# A nanobody against a VapC toxin, one residue at a time

The target is a VapC family toxin from a type II toxin-antitoxin system of *Ferrovibrio* sp.

Target sequence: MLPDFVLDASVAVAWCFGDERNQVLDNLEATLSERTAWVPVHWHGEVLNALYMTERRGRLDPARWPLLLKQLARYPLADDDGLPAMTSRAALDLARQYRLTVYDAAYLELALRRGLPLASLDNALVAAARAAGVETLL

Starting nanobody: QVQLQESGGGLVQPGGSLRLSCAASGSISSILNVGWYRQAPGKQREPVAISTKTGLKLYAEPVKGRFTISRDNAQNKVYLQMNSLKPEDTAVYYCWLKLRGLSYPSWGQGTQVTVSS

The structures here are computer models, and the effects on binding are predictions made from those modelled interfaces, not measurements. Residues are numbered sequentially along each chain.

## The CDR2 loop on the target's helices

Which better describes the nanobody with valine in place of Leu58: a stronger binder than the starting design, or a weaker one? A much weaker one, by prediction. Leu58 sits in CDR2 and rests against the target's Ala90 and Leu94, a greasy patch on a helix. With valine, the model finds no docking arrangement it can trust, so there are no new contacts to read. Valine is also greasy but shorter, and may fill the patch less well. The starting design remains the running best.

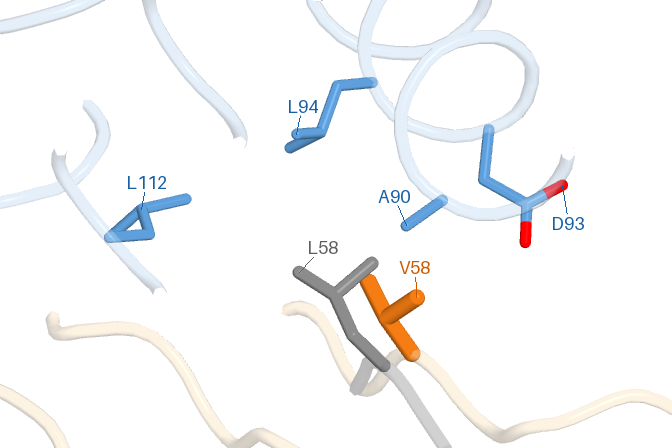
Close-up of valine in place of Leu58, with the old side chain in gray, the new one in orange and the target's Ala90, Asp93, Leu94 and Leu112 in blue. Throughout, dashed lines are the polar contacts of just the one model drawn; the discussion ignores those that don't recur across predictions.

Good or bad for binding: aspartate in place of Thr54? Good, and by a large predicted margin. Thr54, also in CDR2, hydrogen-bonds to the target's Tyr98. Aspartate keeps that hydrogen bond and also lies against Tyr98 and Ala131. A charged carboxylate can form a stronger hydrogen bond than a hydroxyl, which probably contributes. Asp54 is carried forward in the new running best.

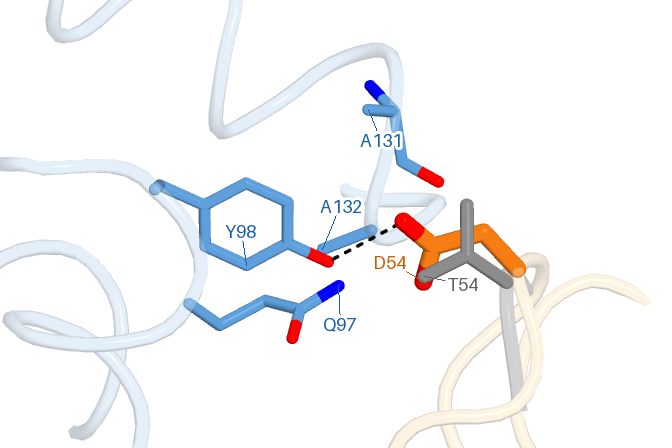
Close-up of aspartate in place of Thr54, near the target's Gln97, Tyr98, Ala131 and Ala132.

What does proline in place of Asp54 do to the affinity of the binder for the target? Affinity is predicted to fall sharply. Asp54 had been holding the target's Tyr98 by a hydrogen bond while touching Ala131. The model has no reliable placement for the proline version. Proline's side chain cannot hydrogen-bond at all, so the link to Tyr98 has nothing to replace it, a likely part of the problem. Asp54 stays.

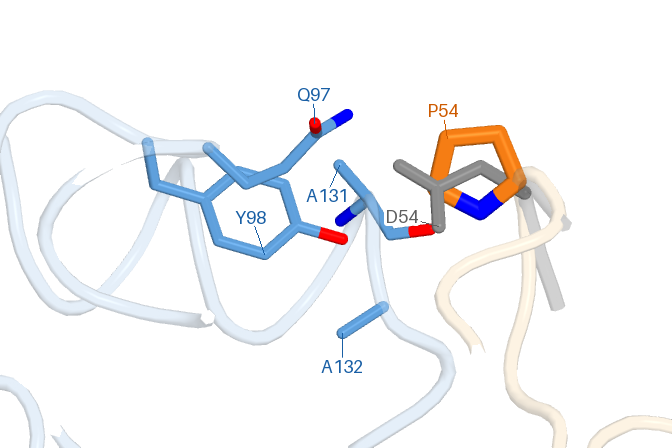
Close-up of proline in place of Asp54, laid onto the earlier design's pose, with the target's Gln97, Tyr98, Ala131 and Ala132.

May I ask whether valine in place of Leu58, now tried alongside Asp54, binds the target less or more avidly than the running best? Far less avidly, the prediction says. This time the model does give a pose, and in it Val58 still meets the target's Ala90 and Leu94, just as Leu58 does. The list of neighbors therefore doesn't account for the drop. The likeliest reading is that the smaller side chain covers less greasy surface while touching the same residues. Leu58 is kept.

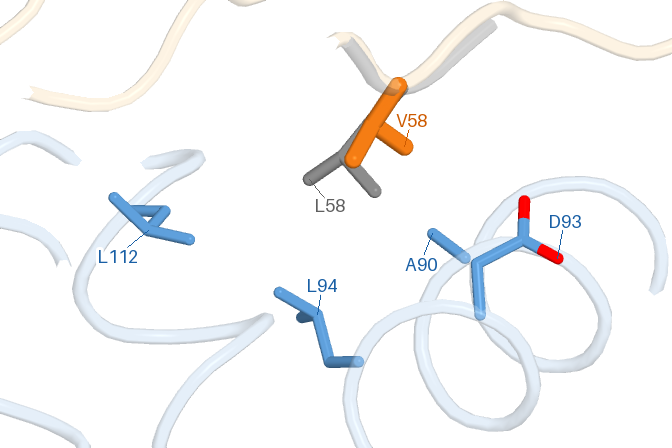
Close-up of valine in place of Leu58 in the design carrying Asp54, with the target's Ala90, Asp93, Leu94 and Leu112.

Is the variant with aspartate in place of Leu58 worse at binding the target than the running best? Yes, it is predicted to be much worse. Leu58 offers a greasy side chain to Ala90 and Leu94 of the target, and with aspartate there the model loses any dependable pose. Putting a negative charge against greasy neighbors is usually costly, and that presumably applies here. The same acid that helps at position 54 is harmful at position 58. The running best is unchanged.

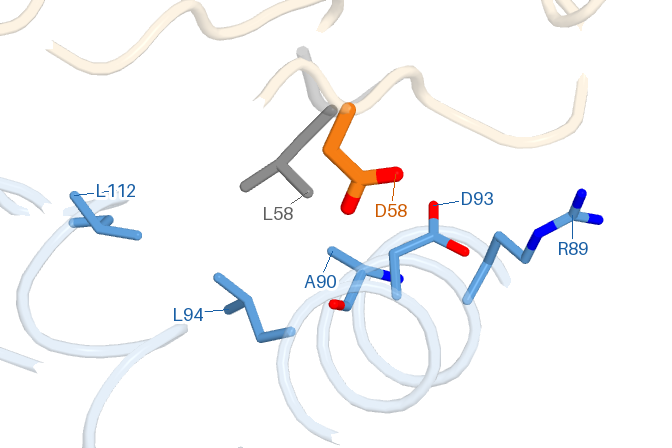
Close-up of aspartate in place of Leu58, laid onto the earlier design's pose, with the target's Arg89, Ala90, Asp93, Leu94 and Leu112.

Which better describes the nanobody with phenylalanine in place of Leu56: a stronger binder than the running best, or a weaker one? A stronger one, with a plain predicted gain. Leu56, in CDR2, lies on the target's Leu94 and Gln97. Phe56 covers both and extends to Asp93, probably because its ring is larger. Small shifts follow elsewhere: the binder's Ile50 now meets Leu112, its Thr52 hydrogen-bonds to Tyr98, and Met86 trades contact with Pro47 for contact with Pro62. Phe56 joins Asp54 in the running best.

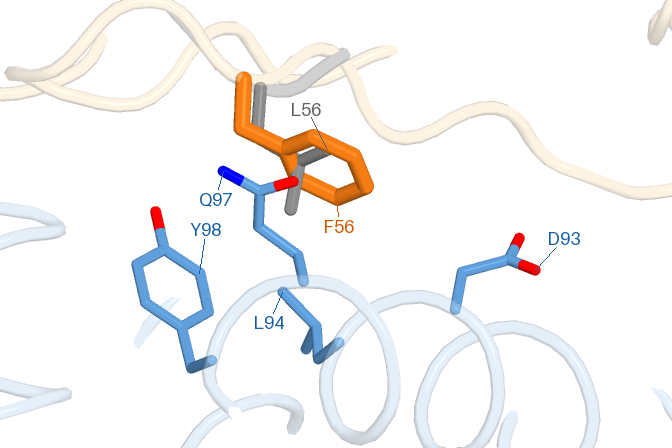
Close-up of phenylalanine in place of Leu56, with the target's Asp93, Leu94, Gln97 and Tyr98.

## The CDR3 loop

Good or bad for binding: methionine in place of Trp96? Neither; predicted binding is about the same. Trp96 is in CDR3 but only grazes the target's Leu112, and methionine does no more. Some contacts move elsewhere, with the binder's Asn33 switching its hydrogen bond from the backbone of Ala132 to that of Gly133, and Tyr104 losing its touch on Leu116. A side chain with so little target contact probably has little to lose. The mutation isn't adopted.

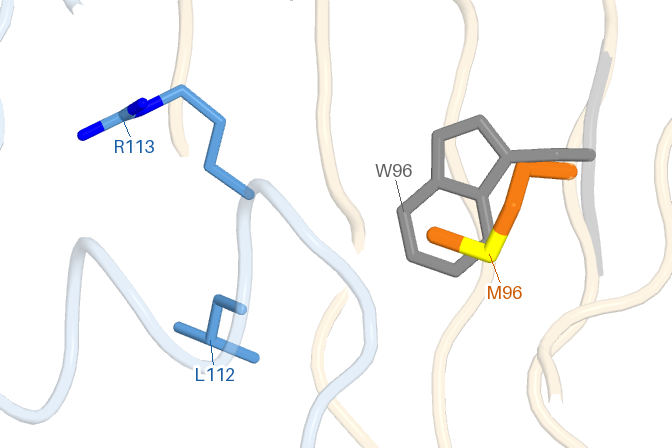
Close-up of methionine in place of Trp96, with the target's Leu112 and Arg113.

How does glutamine in place of Leu102 affect the affinity of the binder for the target? No discernible effect is predicted. Leu102, another CDR3 residue, is only marginally in contact with the target's Glu135, and so is Gln102. Exchanging a greasy side chain for a polar one probably matters little where the target is hardly met. The binder's Ile50 and Pro62 do lose their contacts with Leu112 and Met86, without a visible change in predicted binding. Leu102 remains.

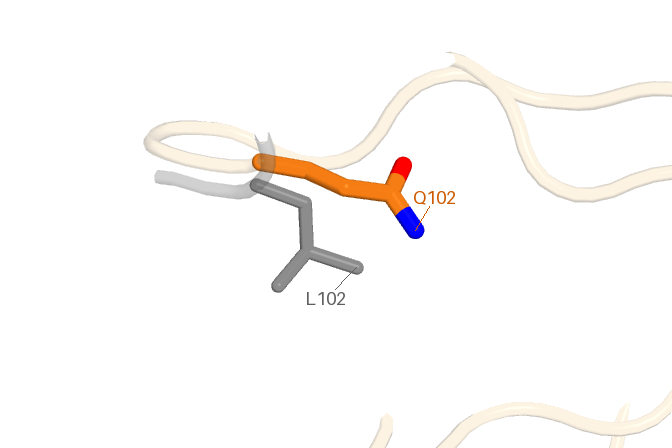
Close-up of glutamine in place of Leu102, where no target residue is close enough to be drawn.

May I ask whether the variant with tyrosine in place of Gly101 binds the target less or more avidly than the running best? Much less avidly, according to the prediction. Gly101 has no side chain to offer; it is the backbone of this CDR3 residue that hydrogen-bonds to the target's Glu135. With tyrosine, no convincing pose emerges. A large side chain where there was none may simply not fit so close to the target. Glycine stays in place.

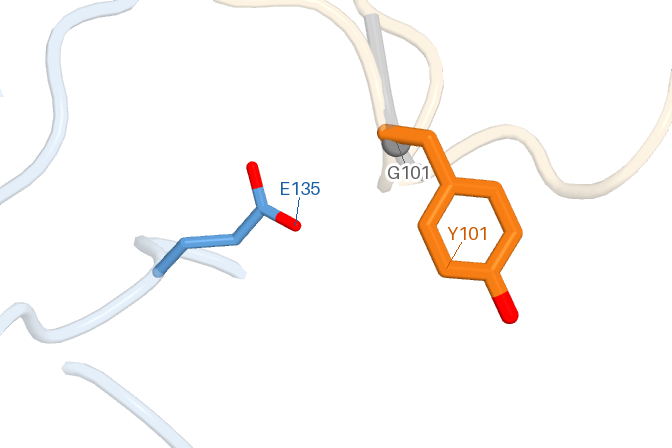
Close-up of tyrosine in place of Gly101, laid onto the earlier design's pose, with the target's Glu135.

Is the variant with arginine in place of Lys98 worse at binding the target than the running best? Yes, it is predicted to be worse, though not drastically. Lys98, in CDR3, forms a salt bridge with the target's Glu135, and Arg98 forms one too. What changes is nearby: the binder's Leu32 lets go of Glu135, and Asn33 shifts its hydrogen bond from the backbone of Ala132 to that of Gly133. Arginine is bulkier than lysine and may disturb these neighbors, but the contacts don't settle the matter. Lys98 is retained.

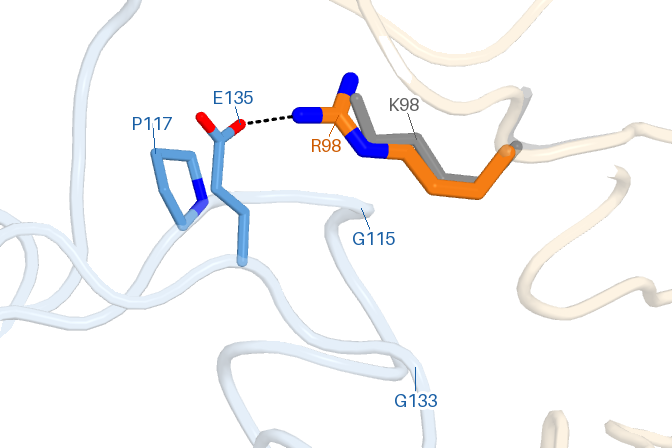
Close-up of arginine in place of Lys98, with the target's Gly115, Pro117, Gly133 and Glu135.

## CDR2 and CDR1, side by side

Which better describes the nanobody with tyrosine in place of Phe56: a stronger binder than the running best, or a weaker one? Neither; it is predicted to bind about equally well. Back in CDR2, Phe56 lies on the target's Asp93, Leu94 and Gln97. Tyr56 keeps Leu94 and Gln97 but gives up Asp93. Since both side chains are large aromatics, the shared ring probably does most of the work. With no clear gain, Phe56 is kept.

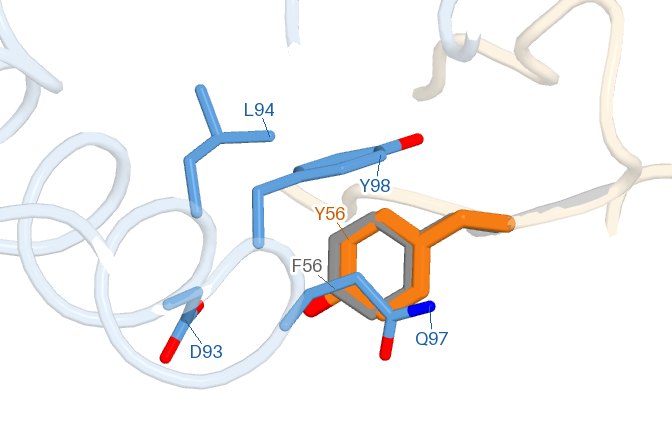
Close-up of tyrosine in place of Phe56, with the target's Asp93, Leu94, Gln97 and Tyr98.

Good or bad for binding: phenylalanine in place of Leu32? Bad, with a large predicted loss. Leu32 belongs to CDR1 and nestles against the target's Gly133 and Glu135. Phe32 has no lasting contact with the target in the model, and farther away the salt bridge between the binder's Glu61 and the target's Arg89 disappears as well. The ring is probably too big for the space leucine occupies. The running best keeps Leu32.

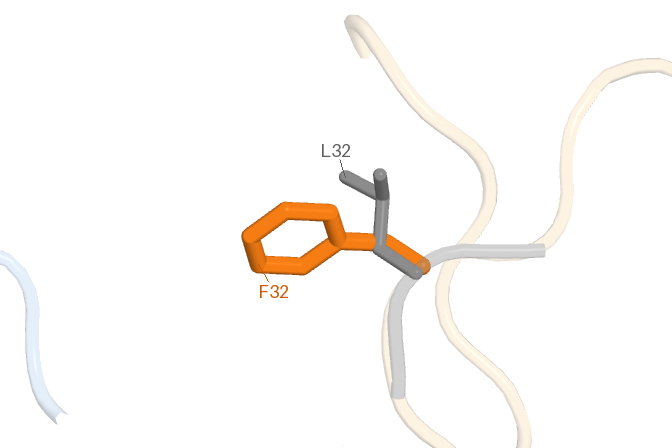
Close-up of phenylalanine in place of Leu32, with the old binder laid onto the new pose and no target residue close enough to be drawn.

What happens to the affinity of the binder for the target with histidine in place of Phe56? Affinity is predicted to drop steeply. Phe56 covers Asp93, Leu94 and Gln97 on the target's helix, whereas the histidine version yields no pose worth relying on. Histidine is aromatic, so a ring alone isn't enough here. Its ring is smaller and more polar than that of phenylalanine, which may leave Leu94 poorly covered. Phe56 stays.

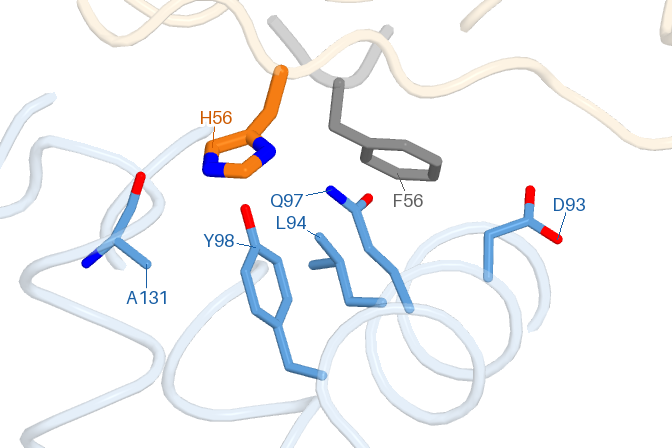
Close-up of histidine in place of Phe56, with the target's Asp93, Leu94, Gln97, Tyr98 and Ala131.

May I ask whether the variant with isoleucine in place of Thr52 binds the target less or more avidly than the running best? Far less avidly, as predicted. Thr52, in CDR2, hydrogen-bonds to the target's Tyr98 and lies on Leu112 and Ala132. Ile52 keeps the greasy contacts but has no polar group for Tyr98, a probable source of the loss. Neighboring contacts fade too, including the backbone pairing between the binder's Lys53 and the target's Ala132. Thr52 is retained.

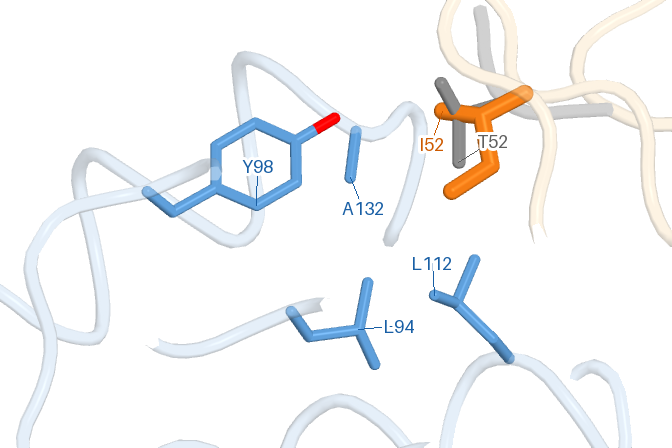
Close-up of isoleucine in place of Thr52, with the target's Leu94, Tyr98, Leu112 and Ala132.

Is the variant with glutamine in place of Phe56 worse at binding the target than the running best? Yes, much worse, by prediction. The model can no longer place the binder with confidence, so what becomes of the contacts with Asp93, Leu94 and Gln97 is unknown. Glutamine is polar and has no ring, and so probably makes a poor cover for Leu94. Phe56 holds its place.

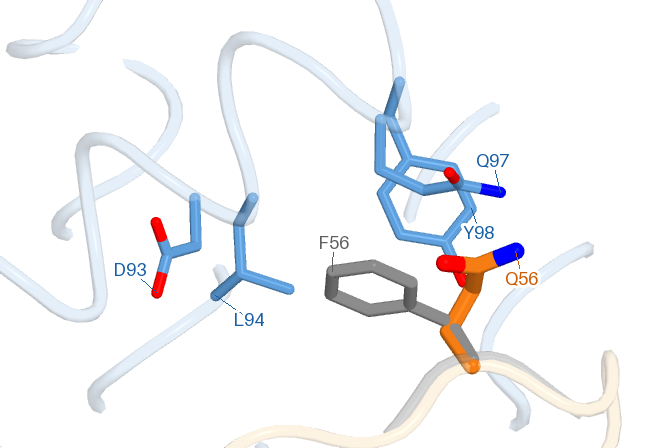
Close-up of glutamine in place of Phe56, laid onto the earlier design's pose, with the target's Asp93, Leu94, Gln97 and Tyr98.

Which better describes the nanobody with tyrosine in place of Leu32: a stronger binder than the running best, or a weaker one? A far weaker one, the prediction says. Leu32 in CDR1 touches the target's Gly133 and Glu135, and the tyrosine version has no pose that can be trusted. As with phenylalanine in this position, a bulky ring is probably hard to accommodate. Leu32 is kept.

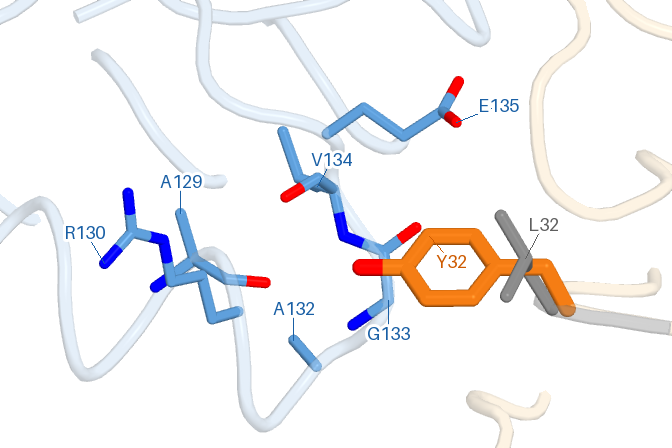
Close-up of tyrosine in place of Leu32, laid onto the earlier design's pose, with the target's Ala129, Arg130, Ala132, Gly133, Val134 and Glu135.

Good or bad for binding: threonine in place of Leu32? Bad, and again the predicted loss is large. The contacts of Leu32 with Gly133 and Glu135 of the target have no dependable counterpart, because the model is unsure how this variant docks. Threonine is smaller and more polar than leucine, so it probably fills the space less well. The running best stands.

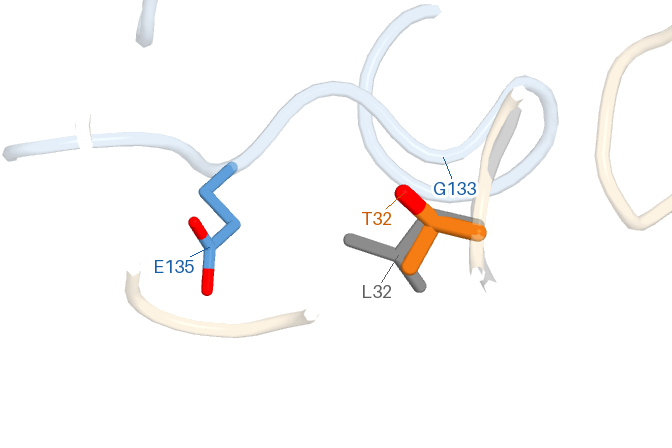
Close-up of threonine in place of Leu32, laid onto the earlier design's pose, with the target's Gly133 and Glu135.

The best design overall is therefore the starting nanobody with aspartate in place of Thr54 and phenylalanine in place of Leu56. It is predicted to bind far better than the start.

Final nanobody: QVQLQESGGGLVQPGGSLRLSCAASGSISSILNVGWYRQAPGKQREPVAISTKDGFKLYAEPVKGRFTISRDNAQNKVYLQMNSLKPEDTAVYYCWLKLRGLSYPSWGQGTQVTVSS

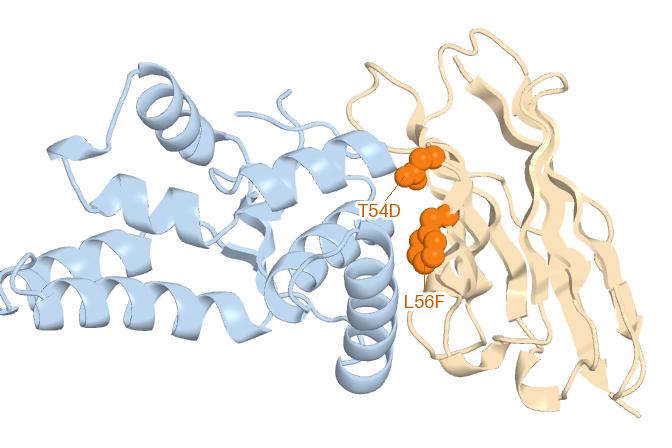
The whole final complex, with the target in pale blue, the binder in pale orange and the side chains that differ from the start as orange spheres.

## What this target wants from a binder

The predictions favor a CDR2 that mixes greasy and polar side chains in a set order. Position 58 wants leucine against the target's Ala90 and Leu94; valine and aspartate both fare far worse. Position 56 favors a large aromatic, phenylalanine or tyrosine, over Leu94 and Gln97. Leucine is poorer there, and histidine and glutamine are much poorer. Positions 52 and 54 both address the target's Tyr98, and each does best with a side chain that can hydrogen-bond: threonine at 52, aspartate at 54. Avoid isoleucine at the first and proline at the second.

In CDR1, position 32 favors leucine beside Gly133 and Glu135, with larger aromatics and the smaller, polar threonine all predicted to cost a great deal. In CDR3, keep glycine at 101 and lysine at 98, where arginine is worse even with its salt bridge intact. Positions 96 and 102 hardly meet the target, and the single replacement tried at each changes little, so they look like places with some freedom.

Other modelled contacts, such as the salt bridges from the binder's Glu61 to Arg89 and from its Lys64 to Asp93, were never tested by mutation. Their importance remains open.